The UPF0033 domain-containing protein posed a problem of mixed chemistry. At the site in question, helices set valine, leucine and proline among charged side chains, while neighbouring loops offered glycine, threonine and acidic residues. An antibody covering such a surface has to shield nonpolar groups from water without leaving buried polar groups unpaired.

Target sequence: MAEIEIDTRGETCPVPLVECRKALRKAAPGDEVTVLGTHPASKKEIPMACKALGLEIVGVEEKDDEWKIKIKR

Starting antibody Fv: VH: EVQLVQSGAEVKKPGASVKVSCKASGYTFTDYTIHWVRQAPGQGLEWIGYIEPSNGRTTYRRKFQGRVTMTADTSTSTVYMELSSLRSEDTAVYYCARLYNEADPFEYWGQGTLVTVSS VL: DVQVTQSPSSLSASVGDRVTITCRSSQSSPDDDLALYISWYLHKPGKAPQLLIYEGSSRASGVPDRFSGSGSGTDFTLTISSLQPEDFATYYCQQYHDFTITFGQGTKVEIK

Folding the sequences together gives this model.
Amino acid sequence: MAEIEIDTRGETCPVPLVECRKALRKAAPGDEVTVLGTHPASKKEIPMACKALGLEIVGVEEKDDEWKIKIKR
Amino acid sequence: EVQLVQSGAEVKKPGASVKVSCKASGYTFTDYTIHWVRQAPGQGLEWIGYIEPSNGRTTYRRKFQGRVTMTADTSTSTVYMELSSLRSEDTAVYYCARLYNEADPFEYWGQGTLVTVSS
Amino acid sequence: DVQVTQSPSSLSASVGDRVTITCRSSQSSPDDDLALYISWYLHKPGKAPQLLIYEGSSRASGVPDRFSGSGSGTDFTLTISSLQPEDFATYYCQQYHDFTITFGQGTKVEIK
Repeated sequence: MAEIEIDTRGETCPVPLVECRKALRKAAPGDEVTVLGTHPASKKEIPMACKALGLEIVGVEEKDDEWKIKIKR
Repeated sequence: EVQLVQSGAEVKKPGASVKVSCKASGYTFTDYTIHWVRQAPGQGLEWIGYIEPSNGRTTYRRKFQGRVTMTADTSTSTVYMELSSLRSEDTAVYYCARLYNEADPFEYWGQGTLVTVSS
Repeated sequence: DVQVTQSPSSLSASVGDRVTITCRSSQSSPDDDLALYISWYLHKPGKAPQLLIYEGSSRASGVPDRFSGSGSGTDFTLTISSLQPEDFATYYCQQYHDFTITFGQGTKVEIK
């Protein structure tokens, strides 16, 4: 089980979502991908995309304008 | 239903400014960026820049730096693009757009606003 | 800024023809995932541009399967497998890079 972290803070569409999908493609089943970001739309879109793919959101953390989404492959 | 509705056509003289509006409805305005793209007669599509309505942050293509200003009014769910020091080559149809969202891979474009700069 | 160059600038074709349009990015050190930042658009006079392909090869909702996107490195291709009357339009590739969006110069597909 690997933990993969993708920092997209300061980025806007489409970067957080594209980089998230990129990391998920490379991850093995059981790996965890964590996406860091600041873009409000991506905070909503990443969990929706994960749900559509049947992937589990392990956690969502928010502080100030930053968010962190952890996804299990 | 997501809609982007733009203000009407404008005719301006060289040296003037134009301010085009783009009113959004059917979604949470502050969750998405709005991009501006133009097309001059006989020319291709040209990206101008974008604005994040939640915080007012903008990014403009270098060619437009210093001449373009984008603003957002969250109380009316409206984005504005102002282009100053107009030249004849600024004659174009200006579009606002909410670009694709992977969970819902639709893009939403305004109907376009013709800005004519004539001497 | 990154430049995106399309080929050809225009072409003439008949209904039923297979059409291929290419797009090349000037990005000097592309990784194997540059395709994920490539989109293709259809544009007709008097209408807003229409997204056809995103992330290199994914069709947008409602886009017929005769449209396909492919490519790797800095070279990308839009293919229309059997041209239909409604497909006569100008096609643009688009790349996102470093906070900016660049459109290619366009490829006009005209009826022969």

All structures and outcomes here were computed rather than measured, and real binding may differ. Residues are numbered sequentially along each chain, not by an antibody convention. Each round edited the best design so far, called the reference, and was compared with it.

## Round 1: Two tyrosines

Heavy Tyr50→Ser/light Tyr96→Met replaced rings that lay against target Thr12 and Val15, respectively. Under these edits, predicted affinity moved downward, and the starting design remained the reference. No dependable pose emerged, and neither edit could be blamed individually.

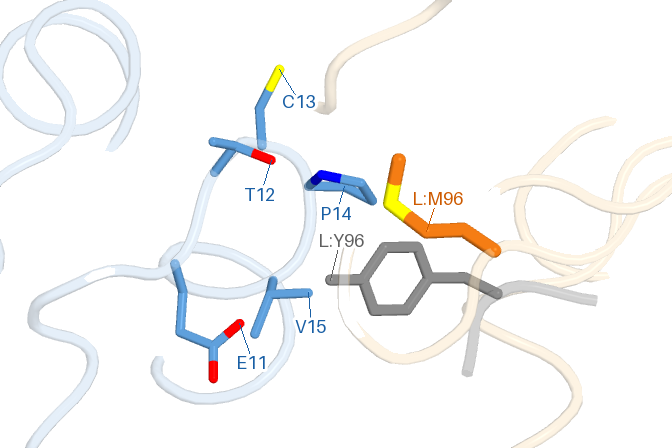
Light Tyr96→Met is shown with the old side chain gray, the new one orange and target Glu11 through Val15 blue. The close-ups each come from a single predicted structure, whose polar contacts are dashed; only those that persist from model to model count as bonds in the text.

## Round 2: An aspartate in CDR-L1

Light Asp33→Thr removed a carboxylate that formed salt bridges with target Arg25 and Lys26 and touched Lys22. With this edit included, the binder was expected to underperform the reference. Its placement was uncertain, but a neutral threonine probably complemented this basic patch less well.

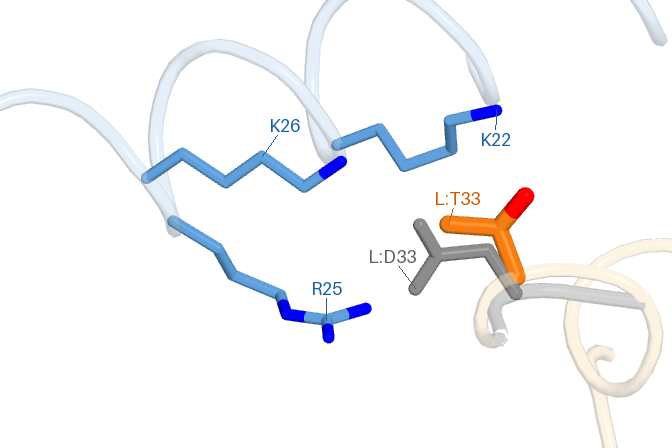
Light Asp33→Thr is overlaid on the reference pose beside target Lys22, Arg25 and Lys26.

## Round 3: A ring in CDR-H1

Heavy Tyr32→Ala cut back a side chain that rested on target Ala41. As far as predicted binding went, the edit was detrimental. The new contacts could not be established, though a methyl group plausibly fell short of the surface the ring had covered.

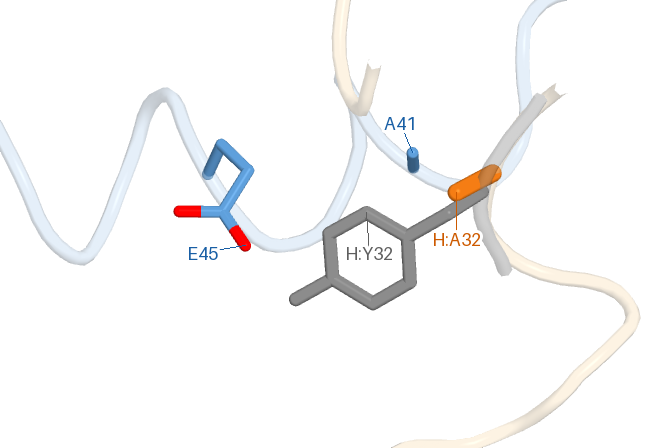
Heavy Tyr32→Ala is overlaid on the reference pose near target Ala41 and Glu45.

## Round 4: A charge at light 96

Light Tyr96→Asp put an acid in place of the ring touching target Val15. Following this edit, the target was predicted to be bound less well than by the reference. No reliable pose was found. A likely cost was trading nonpolar contact for a charge that valine cannot stabilize.

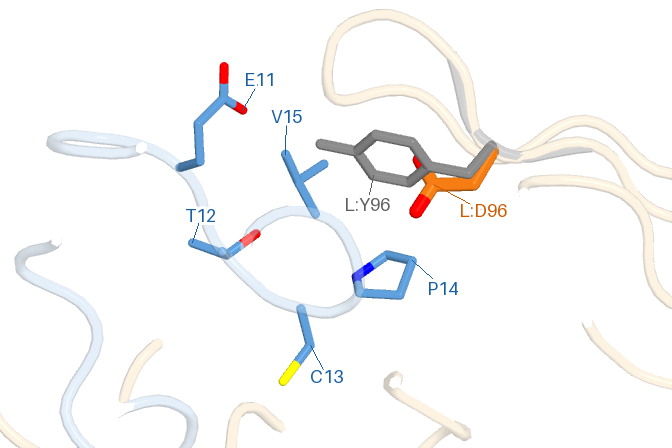
Light Tyr96→Asp is overlaid on the reference pose alongside target Glu11 through Val15.

## Round 5: Two rings in CDR-L3

Light Tyr96→Ile/light Phe99→Asp changed both the tyrosine on target Val15 and the phenylalanine on target Gly10 and Glu11. What the pair produced was weaker computed binding, with no settled geometry. The new aspartate may have repelled target Glu11, but its effect could not be separated from losing the tyrosine.

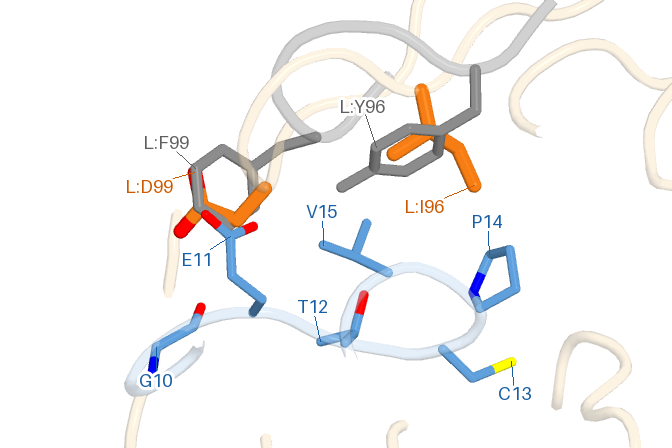
Light Tyr96→Ile/light Phe99→Asp is shown with target Gly10 through Val15.

## Round 6: The hydroxyl at light 37

Light Tyr37→Phe deleted the hydroxyl from a residue that contacted target Val15 and Val18 and hydrogen-bonded to Glu19. Under this edit, modelled affinity fell. The pose was unresolved, but since the ring remained, the missing hydrogen bond was the likeliest cause.

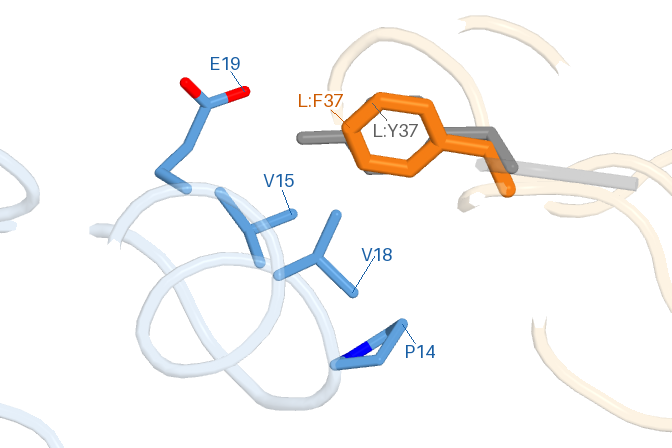
Light Tyr37→Phe is shown with target Pro14, Val15, Val18 and Glu19.

## Round 7: An amide in CDR-H3

Heavy Asn101→Thr replaced a residue that leaned on target Glu45 and hydrogen-bonded to it. With threonine included, the binder was predicted to outbind the reference by a wide margin, and it became the new reference.

Threonine kept the hydrogen bond and added contact with target Cys13. Elsewhere, heavy Glu102 gained a backbone hydrogen bond to target Glu45, and heavy Arg57 reached target Thr38 and paired with Glu66, while light Leu36 left target Lys22. Threonine probably suited this spot by offering both a hydroxyl and a methyl group, and its branching may have steadied the loop.

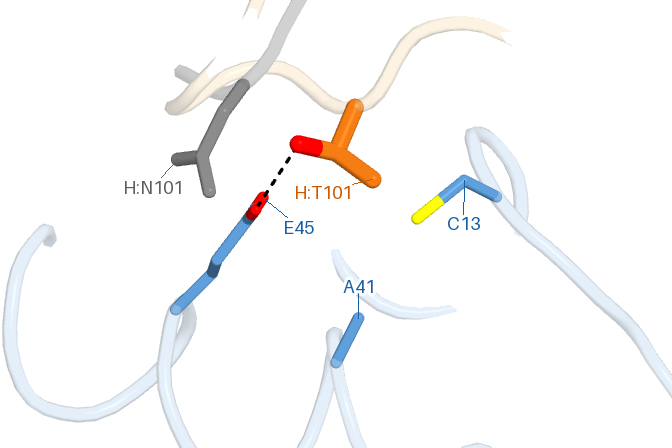
Heavy Asn101→Thr is shown with target Cys13, Ala41 and Glu45.

## Round 8: Glutamine at heavy 50

Heavy Tyr50→Gln replaced a residue that lay on target Thr12 and now also hydrogen-bonded to the backbone of target Gly10. For predicted binding, the edit was strongly detrimental. No trustworthy pose resulted. Glutamine can form hydrogen bonds, which suggested that the tyrosine's shape or reach had mattered.

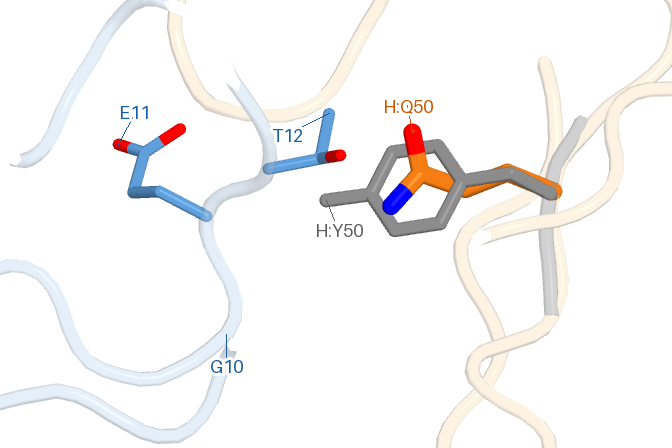
Heavy Tyr50→Gln is overlaid on the reference pose beside target Gly10, Glu11 and Thr12.

## Round 9: Heavy 59 and light 37

In heavy Thr59→Ile/light Tyr37→Arg, the old threonine only grazed target Gly10, whereas the tyrosine covered target Pro14, Val15 and Val18 and bonded to Glu19. Following these edits, the target was expected to be bound far worse than by the reference. The geometry was uncertain. Arginine may have suited the nonpolar patch poorly, although neither edit was tested alone.

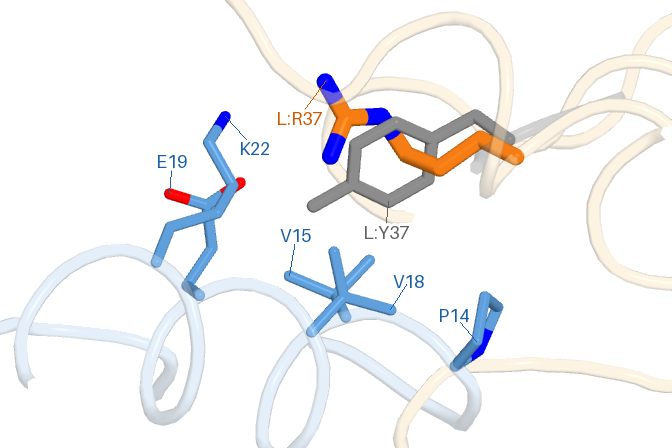
Light Tyr37→Arg is overlaid on the reference pose near target Pro14, Val15, Val18, Glu19 and Lys22.

## Round 10: Heavy 55 and light 99

Heavy Asn55→Ser/light Phe99→Lys altered an asparagine touching target Asp65 and the ring on target Gly10 and Glu11. What the pair produced was tighter predicted binding, and both edits were carried forward.

Both new residues kept those contacts, and the lysine added a backbone hydrogen bond to target Glu11. Light Tyr96 bonded to the backbone of target Thr12, and both it and light Glu55 met target Pro14. Salt bridges from light Asp33 and Glu55 to target Arg25 and Arg21 were lost, as was a hydrogen bond from heavy Thr33 to target Thr12. A positive charge near target Glu11 may have helped, but the credit belonged to the pair.

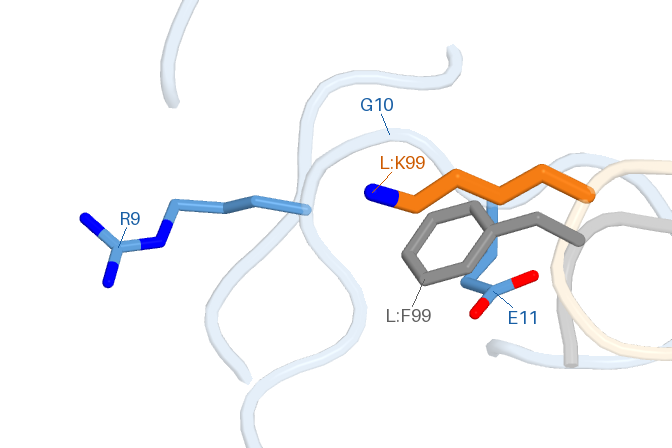
Light Phe99→Lys is shown with target Arg9, Gly10 and Glu11.

## Round 11: Two valines

Heavy Tyr100→Val/light Lys99→Val replaced a ring that brushed target Cys13 and Pro14 and the lysine on target Gly10 and Glu11. Under these edits, computed affinity dropped sharply. No clear pose emerged, and either short, branched valine might have failed to fill the space left behind.

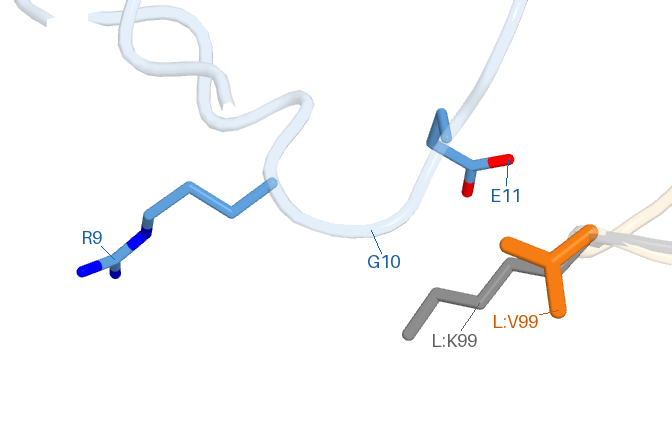
Light Lys99→Val is overlaid on the reference pose beside target Arg9, Gly10 and Glu11.

## Round 12: The charge at heavy 102

Heavy Glu102→Lys reversed the charge of a residue that touched target Leu17, formed a salt bridge with Arg21 and made a backbone hydrogen bond to Glu45. With lysine included, the binder was predicted to fall far short of the reference.

The contact with target Leu17 and the backbone bond survived, but a positive charge now sat close to target Arg21. Heavy Arg57 also lost its bridge to target Glu66. Turning attraction into repulsion probably outweighed the contacts gained elsewhere.

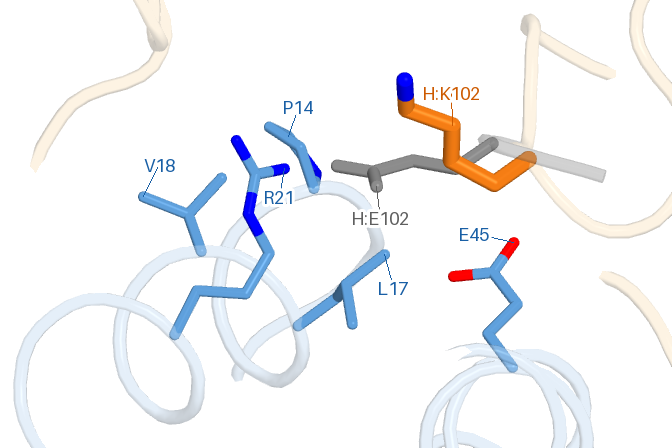
Heavy Glu102→Lys is shown with target Pro14, Leu17, Val18, Arg21 and Glu45.

## Round 13: Tyrosine at light 99

Light Lys99→Tyr changed only the residue lying along target Gly10 and Glu11, with its backbone hydrogen bond to the latter. As far as modelled binding went, this was highly detrimental.

Tyrosine found no lasting contact and the pose shifted, parting heavy Ser55 from target Asp65 and breaking the bridge from heavy Arg57 to target Glu66. A flexible, positive side chain seemed to fit beside target Glu11 better than this bulky ring.

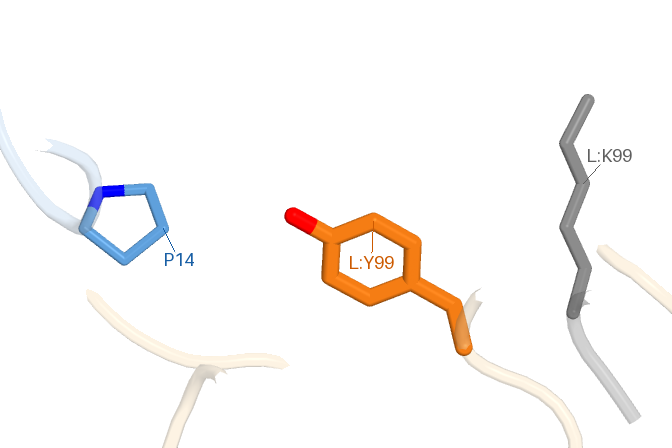
Light Lys99→Tyr is shown with target Pro14, the reference binder overlaid on the new pose.

## Round 14: Phenylalanine at heavy 52

Heavy Glu52→Phe replaced an acid that scarcely reached target Thr38 and His39. Following this edit, the target was predicted to be bound better than by the reference, and the variant took over that role.

The ring settled against target Gly10, Thr38 and His39. Heavy Thr33 gained contact with target Thr12 and His39 and recovered its hydrogen bond to the former, while light Glu55 left target Pro14. Phenylalanine probably filled an underused space without the cost of taking a carboxylate out of water.

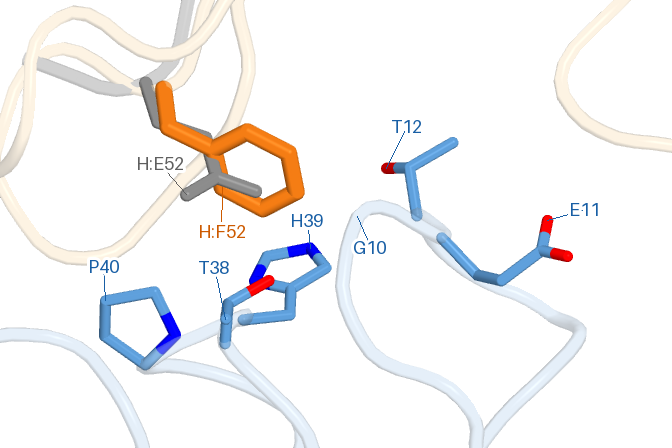
Heavy Glu52→Phe is shown with target Gly10 through Thr12 and Thr38 through Pro40.

## Round 15: The hydroxyl at heavy 50

Heavy Tyr50→Phe kept the ring that lay on target Thr12 but removed the hydroxyl bonded to the backbone of target Gly10. What it produced was essentially unaltered predicted binding, so the reference stayed.

The ring still met target Thr12, and light Asp33 gained a salt bridge to target Lys22. Unlike the hydroxyl of light Tyr37, this one appeared dispensable.

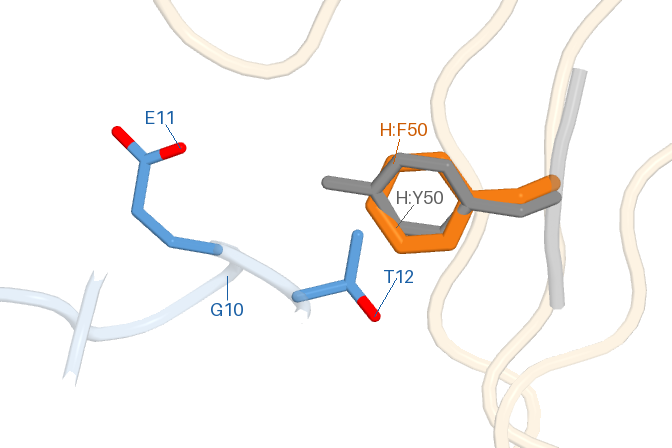
Heavy Tyr50→Phe is shown with target Gly10, Glu11 and Thr12.

## Round 16: Histidine at heavy 52

Heavy Phe52→His exchanged the ring on target Gly10, Thr38 and His39 for a smaller, more polar one. Under this edit, expected affinity moved downward.

Histidine touched target Pro40 instead, and heavy Thr33 lost its hold on target Thr12 and His39. Taken with the earlier glutamate, this suggested that the position favored a sizeable nonpolar side chain.

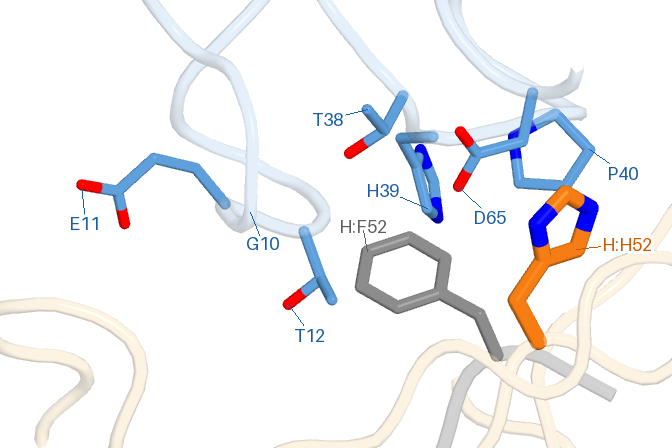
Heavy Phe52→His is shown with target Gly10 through Thr12, Thr38 through Pro40, and Asp65.

## Round 17: An arginine in CDR-H2

Heavy Arg57→Tyr replaced a side chain that rested on target Thr38 and formed salt bridges with Asp65 and Glu66. With tyrosine included, the binder was predicted to underperform the reference greatly.

The pose shifted, placing the ring against target Thr12, His39 and Pro40, while heavy Asp31 lost its backbone bond to target Ala41 and heavy Tyr32 left that residue. The new contacts apparently could not replace charge pairing that had helped orient the antibody.

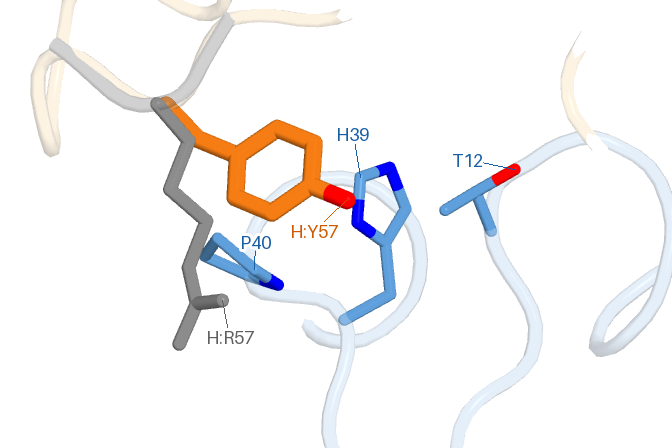
Heavy Arg57→Tyr is shown with target Thr12, His39 and Pro40, the reference binder overlaid on the new pose.

## Round 18: Histidine at heavy 50

Heavy Tyr50→His changed the ring that contacted target Thr12 and bonded to the backbone of target Gly10. As far as computed binding went, the edit was about neutral, and it was not kept.

Histidine retained the contact with target Thr12 but not the hydrogen bond. Since tyrosine, phenylalanine and histidine fared alike and glutamine did not, a flat ring seemed to be the important feature.

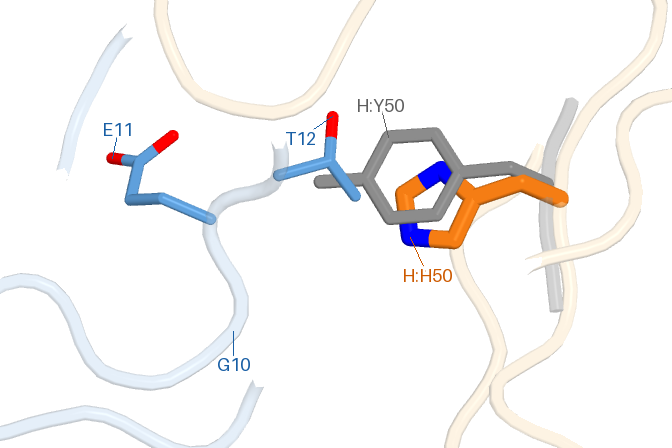
Heavy Tyr50→His is shown with target Gly10, Glu11 and Thr12.

## The resulting design

The best design overall was the reference from round 14, carrying heavy Glu52→Phe/heavy Asn55→Ser/heavy Asn101→Thr/light Phe99→Lys. It was predicted to bind far better than the starting antibody, and its interface was modelled with confidence.

Final sequence: VH: EVQLVQSGAEVKKPGASVKVSCKASGYTFTDYTIHWVRQAPGQGLEWIGYIFPSSGRTTYRRKFQGRVTMTADTSTSTVYMELSSLRSEDTAVYYCARLYTEADPFEYWGQGTLVTVSS VL: DVQVTQSPSSLSASVGDRVTITCRSSQSSPDDDLALYISWYLHKPGKAPQLLIYEGSSRASGVPDRFSGSGSGTDFTLTISSLQPEDFATYYCQQYHDKTITFGQGTKVEIK

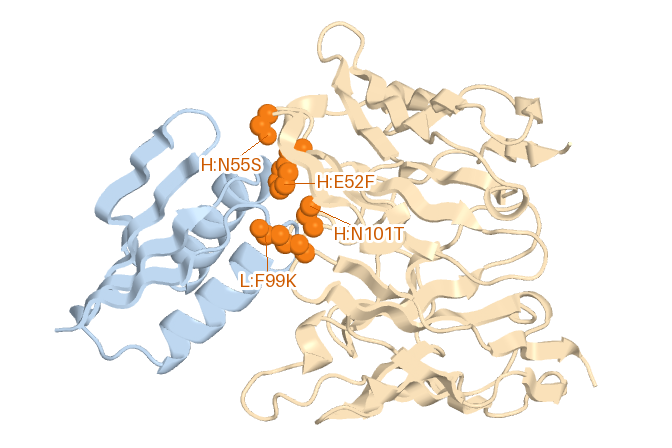
The final complex is shown with the target pale blue, the binder pale orange and the side chains that differ from the start as orange spheres.

## What the target asked of a binder

The predictions favored rings over the target's uncharged surfaces. Heavy 50 needed an aromatic ring against target Thr12, and heavy 52 did best with phenylalanine against target Gly10, Thr38 and His39. Tyrosine was preferred at heavy 32 on target Ala41, at light 96 on target Val15, and at light 37, where it covered target Pro14, Val15 and Val18 while bonding to Glu19. At heavy 101, a compact threonine served both target Cys13 and Glu45.

Around these contacts, the predictions favored complementary charge: acids at heavy 102 and light 33 for target Arg21 and Arg25, arginine at heavy 57 for target Asp65 and Glu66, and lysine at light 99 beside target Glu11. Serine at heavy 55 hydrogen-bonded to target Asp65 in the final model, though its own contribution was never isolated. The changes to avoid, by these predictions, were neutralizing or reversing those charges, removing the hydroxyl of light Tyr37, making heavy 52 polar, and replacing the favored rings with small or flexible side chains.